The binder covers a surface of the Mur ligase C-terminal domain-containing protein from Bacteroidota where a strand and a helix present nonpolar side chains, bordered by loops and charged residues. The binder itself is a helical miniprotein of 67 residues.

The target sequence is MTHNADSTVYTDFAHAPSKVMATLAAIKEQNSGKHIIACLELHTYSSLSPNFLPQYKNTLNLADKAIVFYSKHASEIKRLETLKDHEIKSAFNRADLVVAKTKEDLETFFGFRLNNTIVVFMSSGNFDNLDIKKLSATIIN

The starting binder sequence is QPKYDYTKVTDEELRSMSDAEAKAFIKENKRRYKSGESPEEALQLLRRAKLYSSSGIEVAKAIKELQ

In silico complex, binder last:
Amino acid sequence: MTHNADSTVYTDFAHAPSKVMATLAAIKEQNSGKHIIACLELHTYSSLSPNFLPQYKNTLNLADKAIVFYSKHASEIKRLETLKDHEIKSAFNRADLVVAKTKEDLETFFGFRLNNTIVVFMSSGNFDNLDIKKLSATIIN
Amino acid sequence: QPKYDYTKVTDEELRSMSDAEAKAFIKENKRRYKSGESPEEALQLLRRAKLYSSSGIEVAKAIKELQ
């Protein structure tokens, strides 16, 4: 169950900057008047690279609340330099960006029923085995 | 002297709080809730802060502790 009259949870494989922006635009157009929470996982070699990360500038601006999931586990497996929170926030050009580092961070944030809200999870990965169906049940219930 | 009146923050002030300012905001409103000093107001401020603050995960943790 990913939908009720007040709130909807979307999942999308968008992860490249242009795809992320296009997905949010489509969701916003279809859900006028709703609060939009975007949750993007930085999972690929490109999205975890400090040289590429600035291409995400303003891509989340259509969301009312933005969360970036950045697991040190993913960067360590790919042998990439660990990004600091301020680097991520600066790259997206968004001072209110929340940086989540574990699936437990996301479980805590989304551990409440939400009203009049669209949540969109965007990733080429799985948020370190996050159970999005369980989270969706909490969000919608 | 704190930069914000933690009982009367605007949405823009919540968006612009540093991590340290958000921690102090959370601490004060948890104190207000636990002591019974305007506890409904304190909880509503924490709920609003979850939506706007870059420390939204820490705010969410605080709300769960109070409930």
């Amino acid at each position: 169950m990913t939908h009720n009259a007040d709130s909807t949870v979307y999942t999308d494989f968008a992860h490249a900057p242009s795809k992320v922006m296009a997905t949010l635009a489509a969701i916003k157009e279809q859900n006028s008047g709703k609060h939009i929470i975007a949750c993007l996982e930085l999972h690929t070699y490109s999205s975890l690279s400090p040289n590429f990360l600035p291409q995400y500038k303003n891509t989340l601006n259509l969301a009312d609340k933005a969360i970036v999931f950045y697991s040190k586990h993913a960067s360590e497996i790919k042998r990439l330099e660990t990004l600091k929170d301020h680097e991520i926030k600066s790259a997206f050009n968004r001072a209110d960006l929340v940086v989540a580092k574990t699936k437990e961070d996301l479980e805590t944030f989304f551990g409440f029923r939400l009203n009049n809200t669209i949540v969109v999870f965007m990733s080429s990965g799985n948020f370190d085995n996050l159970d999005i169906k369980k989270l969706s049940a909490t969000i919608i219930n | 002297q704190p930069k914000y009146d933690y009982t009367k923050v605007t949405d823009e002030e919540l968006r612009s709080m540093s991590d340290a300012e958000a921690k102090a905001f959370i601490k004060e409103n948890k104190r207000r809730y636990k002591s019974g000093e305007s506890p409904e107001e304190a909880l509503q401020l924490l709920r609003r802060a979850k939506l706007y603050s870059s420390s939204g995960i820490e705010v969410a943790k605080a709300i769960k502790e109070l409930q």

In the starting complex, I57 of the binder's fourth helix rests against target V98, A100, D105 and F109. Further along that helix, A60, K61, I63 and K64 together cover target T108, G111 and F112. Binder K50 reaches target F109 and F112 from the third helix, binder R15 and S54 meet target D96, and the backbone of binder S53 hydrogen-bonds to target K65. All structures here are modeled, and every effect on binding is a prediction drawn from them, not a measurement. Each mutant is built on and compared with the current lead, initially the starting design.

The predicted outcome of S54Y is a large loss of binding. The original loop serine lies against target D96, whereas the tyrosine mutant has no reliable bound arrangement. An aromatic ring may be too bulky for a loop this close to the target.

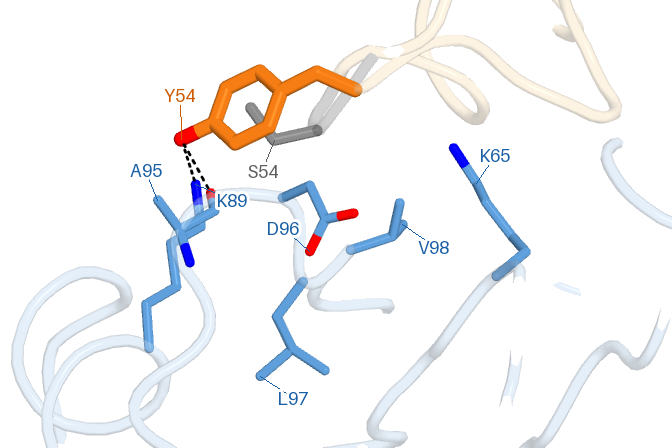
S54Y near target K65, K89 and D96, with the old side chain in gray, the new in orange and target residues in blue. Throughout, dashed lines are the polar contacts of just the one model drawn; the text counts only contacts that most of the models share.

Once R15Y and K64T are made, the binder is expected to grip far more loosely than the current lead. R15, in the first helix, forms a salt bridge with target D96, while K64 hydrogen-bonds to the target G111 backbone and touches F112. Both long, positive side chains are removed, and the mutant cannot be placed with confidence. Either replacement could be responsible.

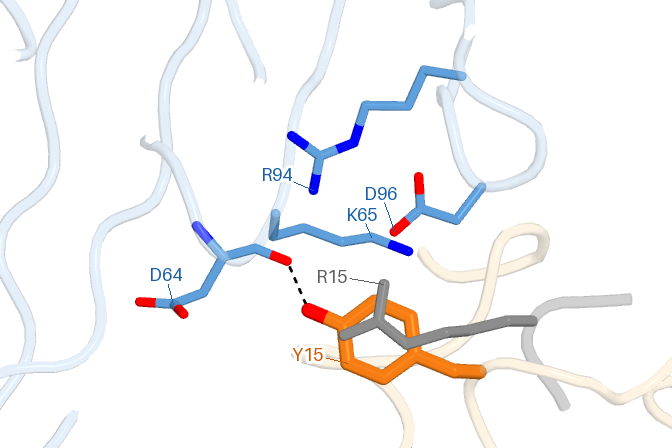
R15Y beside target D64, K65, R94 and D96.

With L51Y and I63A in place, modeled binding is much worse. L51, in the third helix, only grazes target H35 and K65, while I63 leans on target F112. No dependable complex emerges, so crowding by tyrosine and loss of nonpolar contact with alanine both remain conjectures.

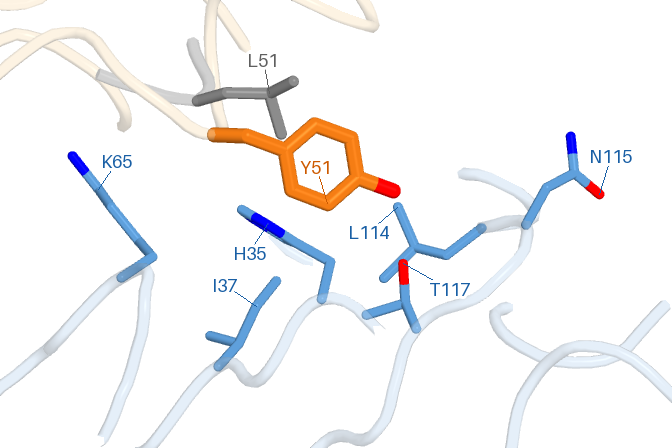
L51Y with target H35, I37, K65 and L114.

For A60M, the computed result is a large loss. The alanine methyl group sits against target T108 and F112, and the methionine mutant finds no convincing docking position. Since methionine is also nonpolar, its size is the likelier difficulty.

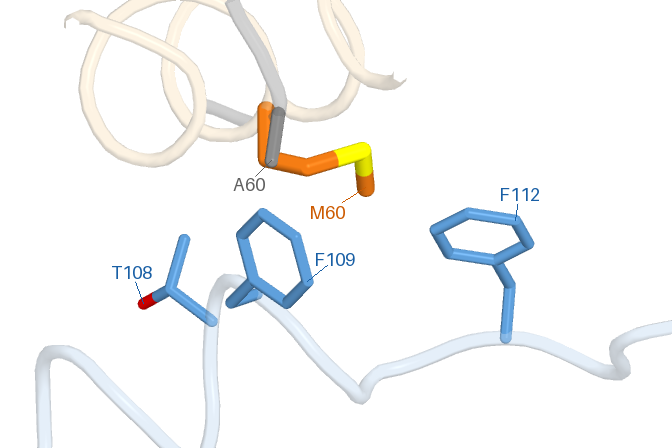
A60M with target T108, F109 and F112.

After G56D and K64E, the predicted grip is far looser. G56, in the fourth helix, lightly brushes target V98 and F109, a nonpolar setting unsuited to aspartate. Glutamate, in turn, cannot donate the hydrogen bond that K64 offers the target G111 backbone. Either could matter, but the mutant's placement is too uncertain to tell.

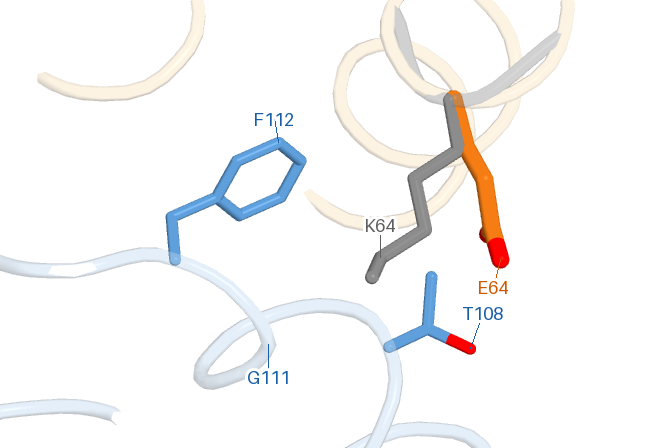
K64E, laid onto the earlier design's pose, near target T108, G111 and F112.

Carrying T10S and K50R, the binder is predicted to bind better, and this mutant becomes the current lead. Loop position 10 makes no lasting target contact with either side chain. R50, like the lysine before it, hydrogen-bonds to the target F109 backbone and lies against F109 and F112. Its flat guanidinium group may suit those aromatic neighbors, although the two replacements are not separated. Meanwhile, binder A60 loses contact with target F112, and binder K64 loses its hydrogen bond and packing with target G111.

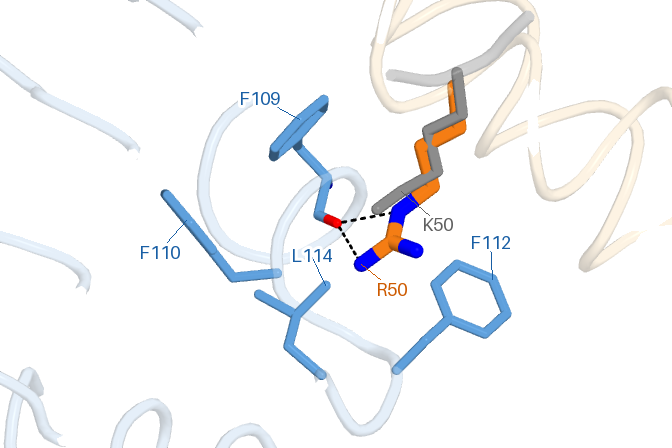
K50R among target F109, F110, F112 and L114.

Against this new lead, G56R with A60L gives a large predicted loss. Glycine's faint contact with target V98 and F109 and alanine's contact with T108 give way to a complex that cannot be modeled reliably. Both replacements add bulk to the fourth helix, and crowding would agree with the result for A60M.

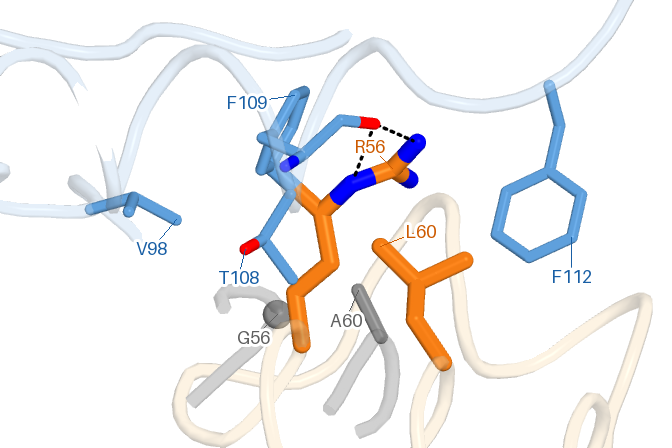
A60L and G56R with target V98, T108, F109 and F112.

Once S54N and I63L are introduced, the binder is expected to hold the target more loosely. N54 still meets target D96, and L63 still meets target F112. Binder R15 loses its packing against D96, while binder K61 gains a salt bridge to target D105. Altered side-chain shape may impair the fit at either site even though the partners stay the same.

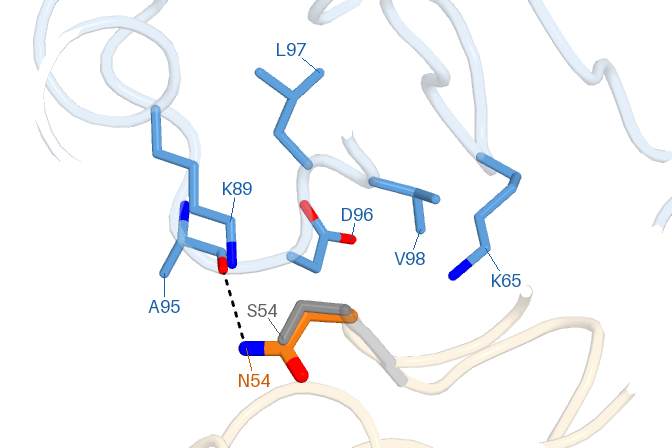
S54N near target K65, K89, D96 and V98.

With E40K in place, the binder is predicted to bind about as well as the current lead, and the replacement is not kept. Neither residue at this third-helix position engages the target steadily, which probably explains why reversing the charge matters so little.

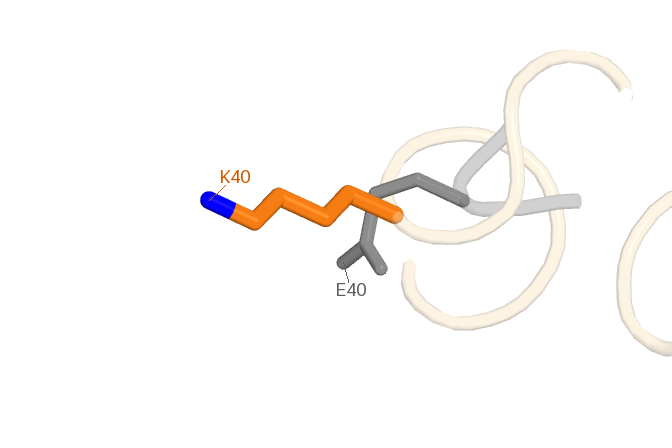
E40K, with no target residue near enough to be drawn.

The modeled outcome for A60K is a large loss. Alanine rests on target T108, but with lysine the binder has no well-defined position on the target. Together with the methionine and leucine mutants, this suggests a lack of room for longer side chains, charged or not.

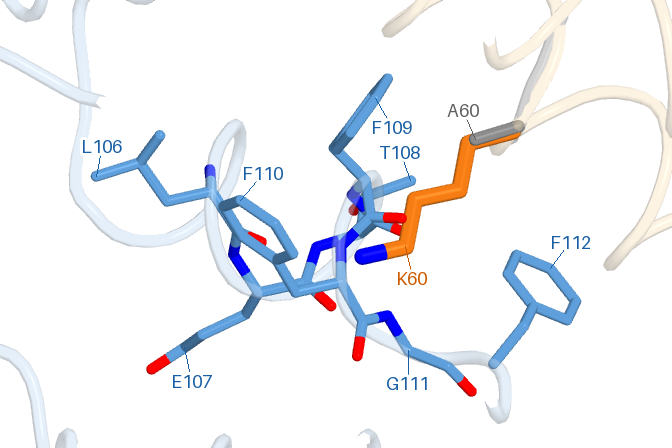
A60K, laid onto the earlier design's pose, beside target T108, F109 and F112.

When S54D and I63V are combined, the computed grip is far weaker. The original residues contact target D96 and F112, respectively, and no trustworthy complex shows what becomes of those contacts. Aspartate would bring a negative charge near D96, while valine would offer F112 less nonpolar surface.

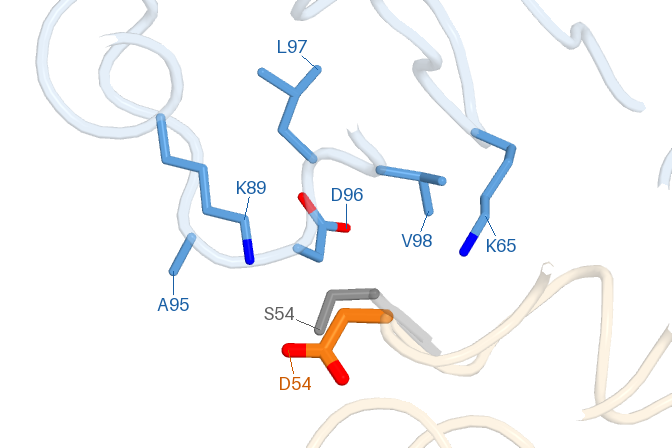
S54D with target K65, K89, A95 and D96.

With L51A and Y52Q, the models indicate worse binding. L51 skims target I37, K65 and L114 in the current lead, whereas A51 makes a backbone hydrogen bond to K65. Its neighbor Q52 keeps tyrosine's faint contacts with target K65 and D96 but not H35, and binder K61 again pairs with target D105. The added polar contacts may fail to compensate for trimming two large side chains from the third helix.

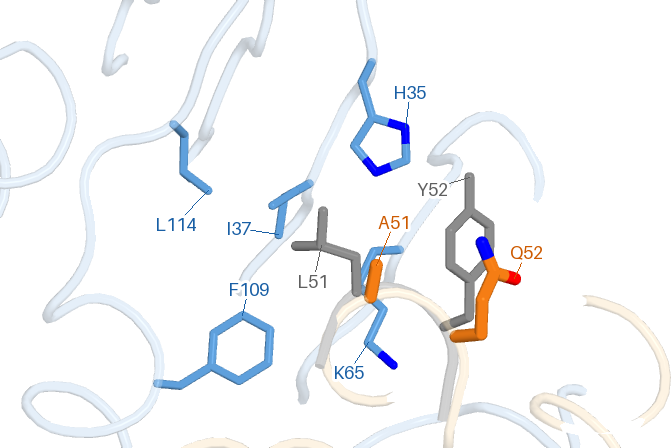
L51A and Y52Q near target H35, I37, K65 and L114.

The predicted result of L51I with K64A is a large loss. I51 gains packing against target H35 and a backbone hydrogen bond to K65, but A64 scarcely reaches target F112, where lysine lies against both T108 and F112. Binder K61 gains its bridge to target D105, and binder R15 loses its packing on target D96. Reduced coverage by the fourth helix is a reasonable explanation, though K64A is not tested alone.

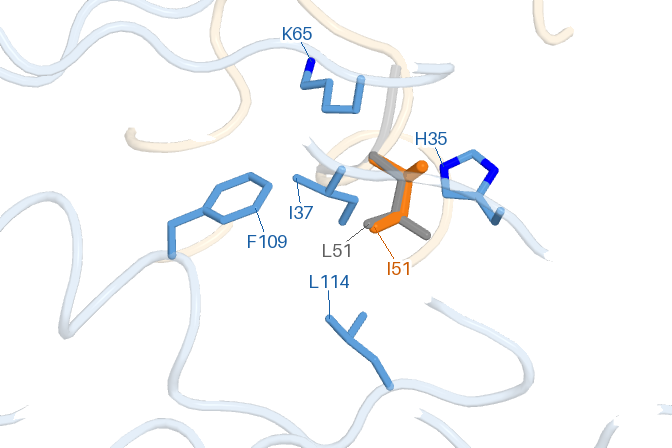
L51I beside target H35, I37, K65 and F109.

Once S54D is made by itself, the binder is expected to grip far more loosely. Aspartate retains serine's contact with target D96 and even adds a salt bridge to target K89. The cost of holding two carboxylates together, or of fitting a larger residue here, presumably outweighs that bridge. This replacement could therefore suffice to explain the earlier loss with I63V.

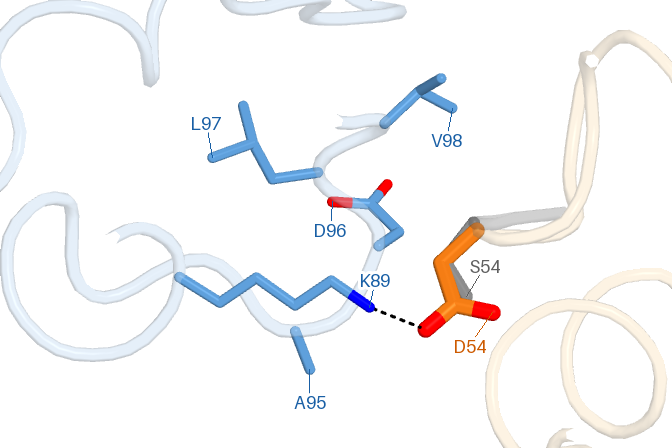
S54D with target K89, D96, L97 and V98.

With R15H and L51E in place, predicted binding is much worse. H15 still touches target D96 but lacks arginine's salt bridge. E51 exchanges leucine's light contacts for a hydrogen bond to target H35 and a backbone hydrogen bond to K65, and binder K64 regains its contacts with target G111. The missing charge pair, or a carboxylate in partly nonpolar surroundings, may cost more than these bonds return.

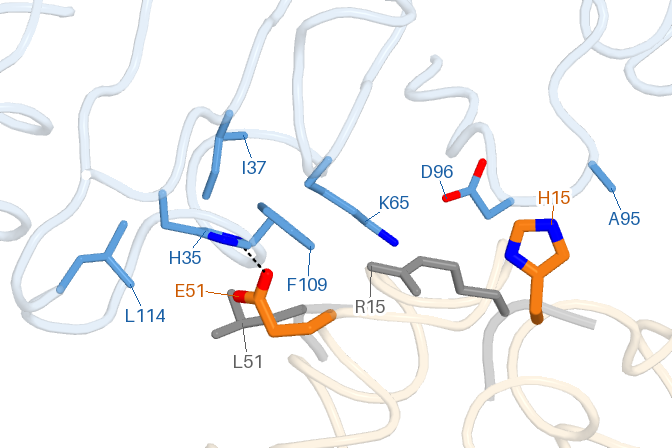
L51E and R15H with target H35, K65, D96 and L114.

For S38G with S55R, the computed outcome is a gain, and both replacements pass into the current lead. Neither loop serine has a persistent target contact, nor does G38. R55 comes close to target K89, a like charge that would ordinarily repel it. The contacts do not explain this improvement.

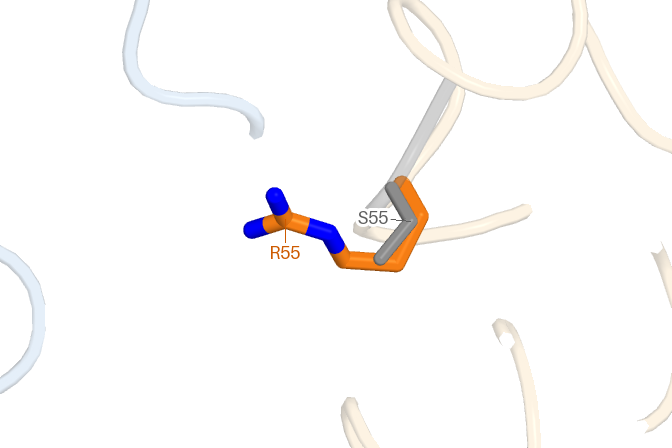
S55R, with no target residue within drawing range.

After V59A, the binder is predicted to grip more tightly than the current lead, and the replacement is kept. Position 59 lies in the fourth helix, but neither valine nor alanine contacts the target consistently. Alanine's greater preference for helices may steady this segment, although no contact demonstrates it.

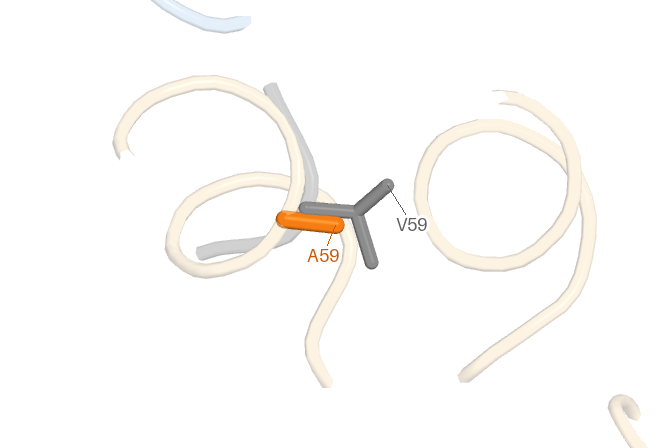
V59A, with no target residue close enough to appear.

The best design overall thus carries T10S, S38G, K50R, S55R and V59A. It is predicted to bind far better than the starting design, and its interface is modeled with confidence.

Its sequence is QPKYDYTKVSDEELRSMSDAEAKAFIKENKRRYKSGEGPEEALQLLRRARLYSSRGIEAAKAIKELQ

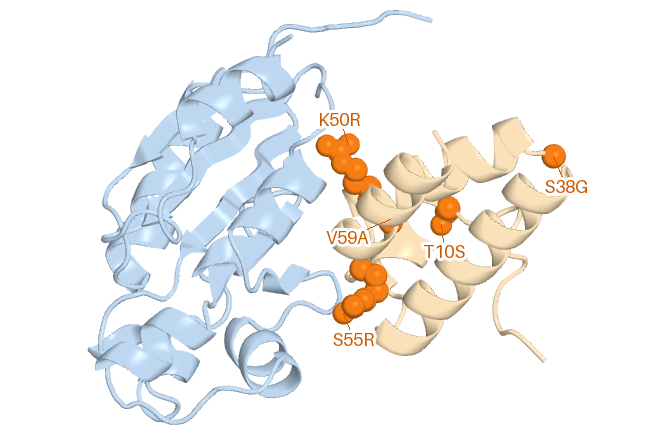
The whole final complex, with the target in pale blue, the binder in pale orange and side chains that differ from the start as orange spheres.

The predictions favor a binder whose fourth helix fits closely against the target's nonpolar patch. Nonpolar I57 covers target V98, A100, D105 and F109, a small A60 meets target T108, and I63 and the long side chain of K64 rest on target F112. From the third helix, R50 contacts both phenylalanines and hydrogen-bonds to the target F109 backbone. Around this center, the binder's S53 backbone bonds to target K65, and binder R15 and a small, neutral S54 lie against target D96, although R15 no longer forms its salt bridge in the final model. Binder D19 and K61 supply complementary charges for target K89 and D105, respectively.

The clearest changes to avoid are longer side chains at binder position 60 and bulk or negative charge at 54, since single replacements there cause large predicted losses. Keeping binder R15, L51, Y52, G56, I63 and K64 is also favored, though that evidence, like the support for R50, comes only from paired replacements. An extra hydrogen bond or salt bridge is no assurance of improvement, as several weaker mutants gain one. The models instead favor preserving the close fit at target D96 and from T108 to F112, with changes that are conservative or lie outside the main contacts.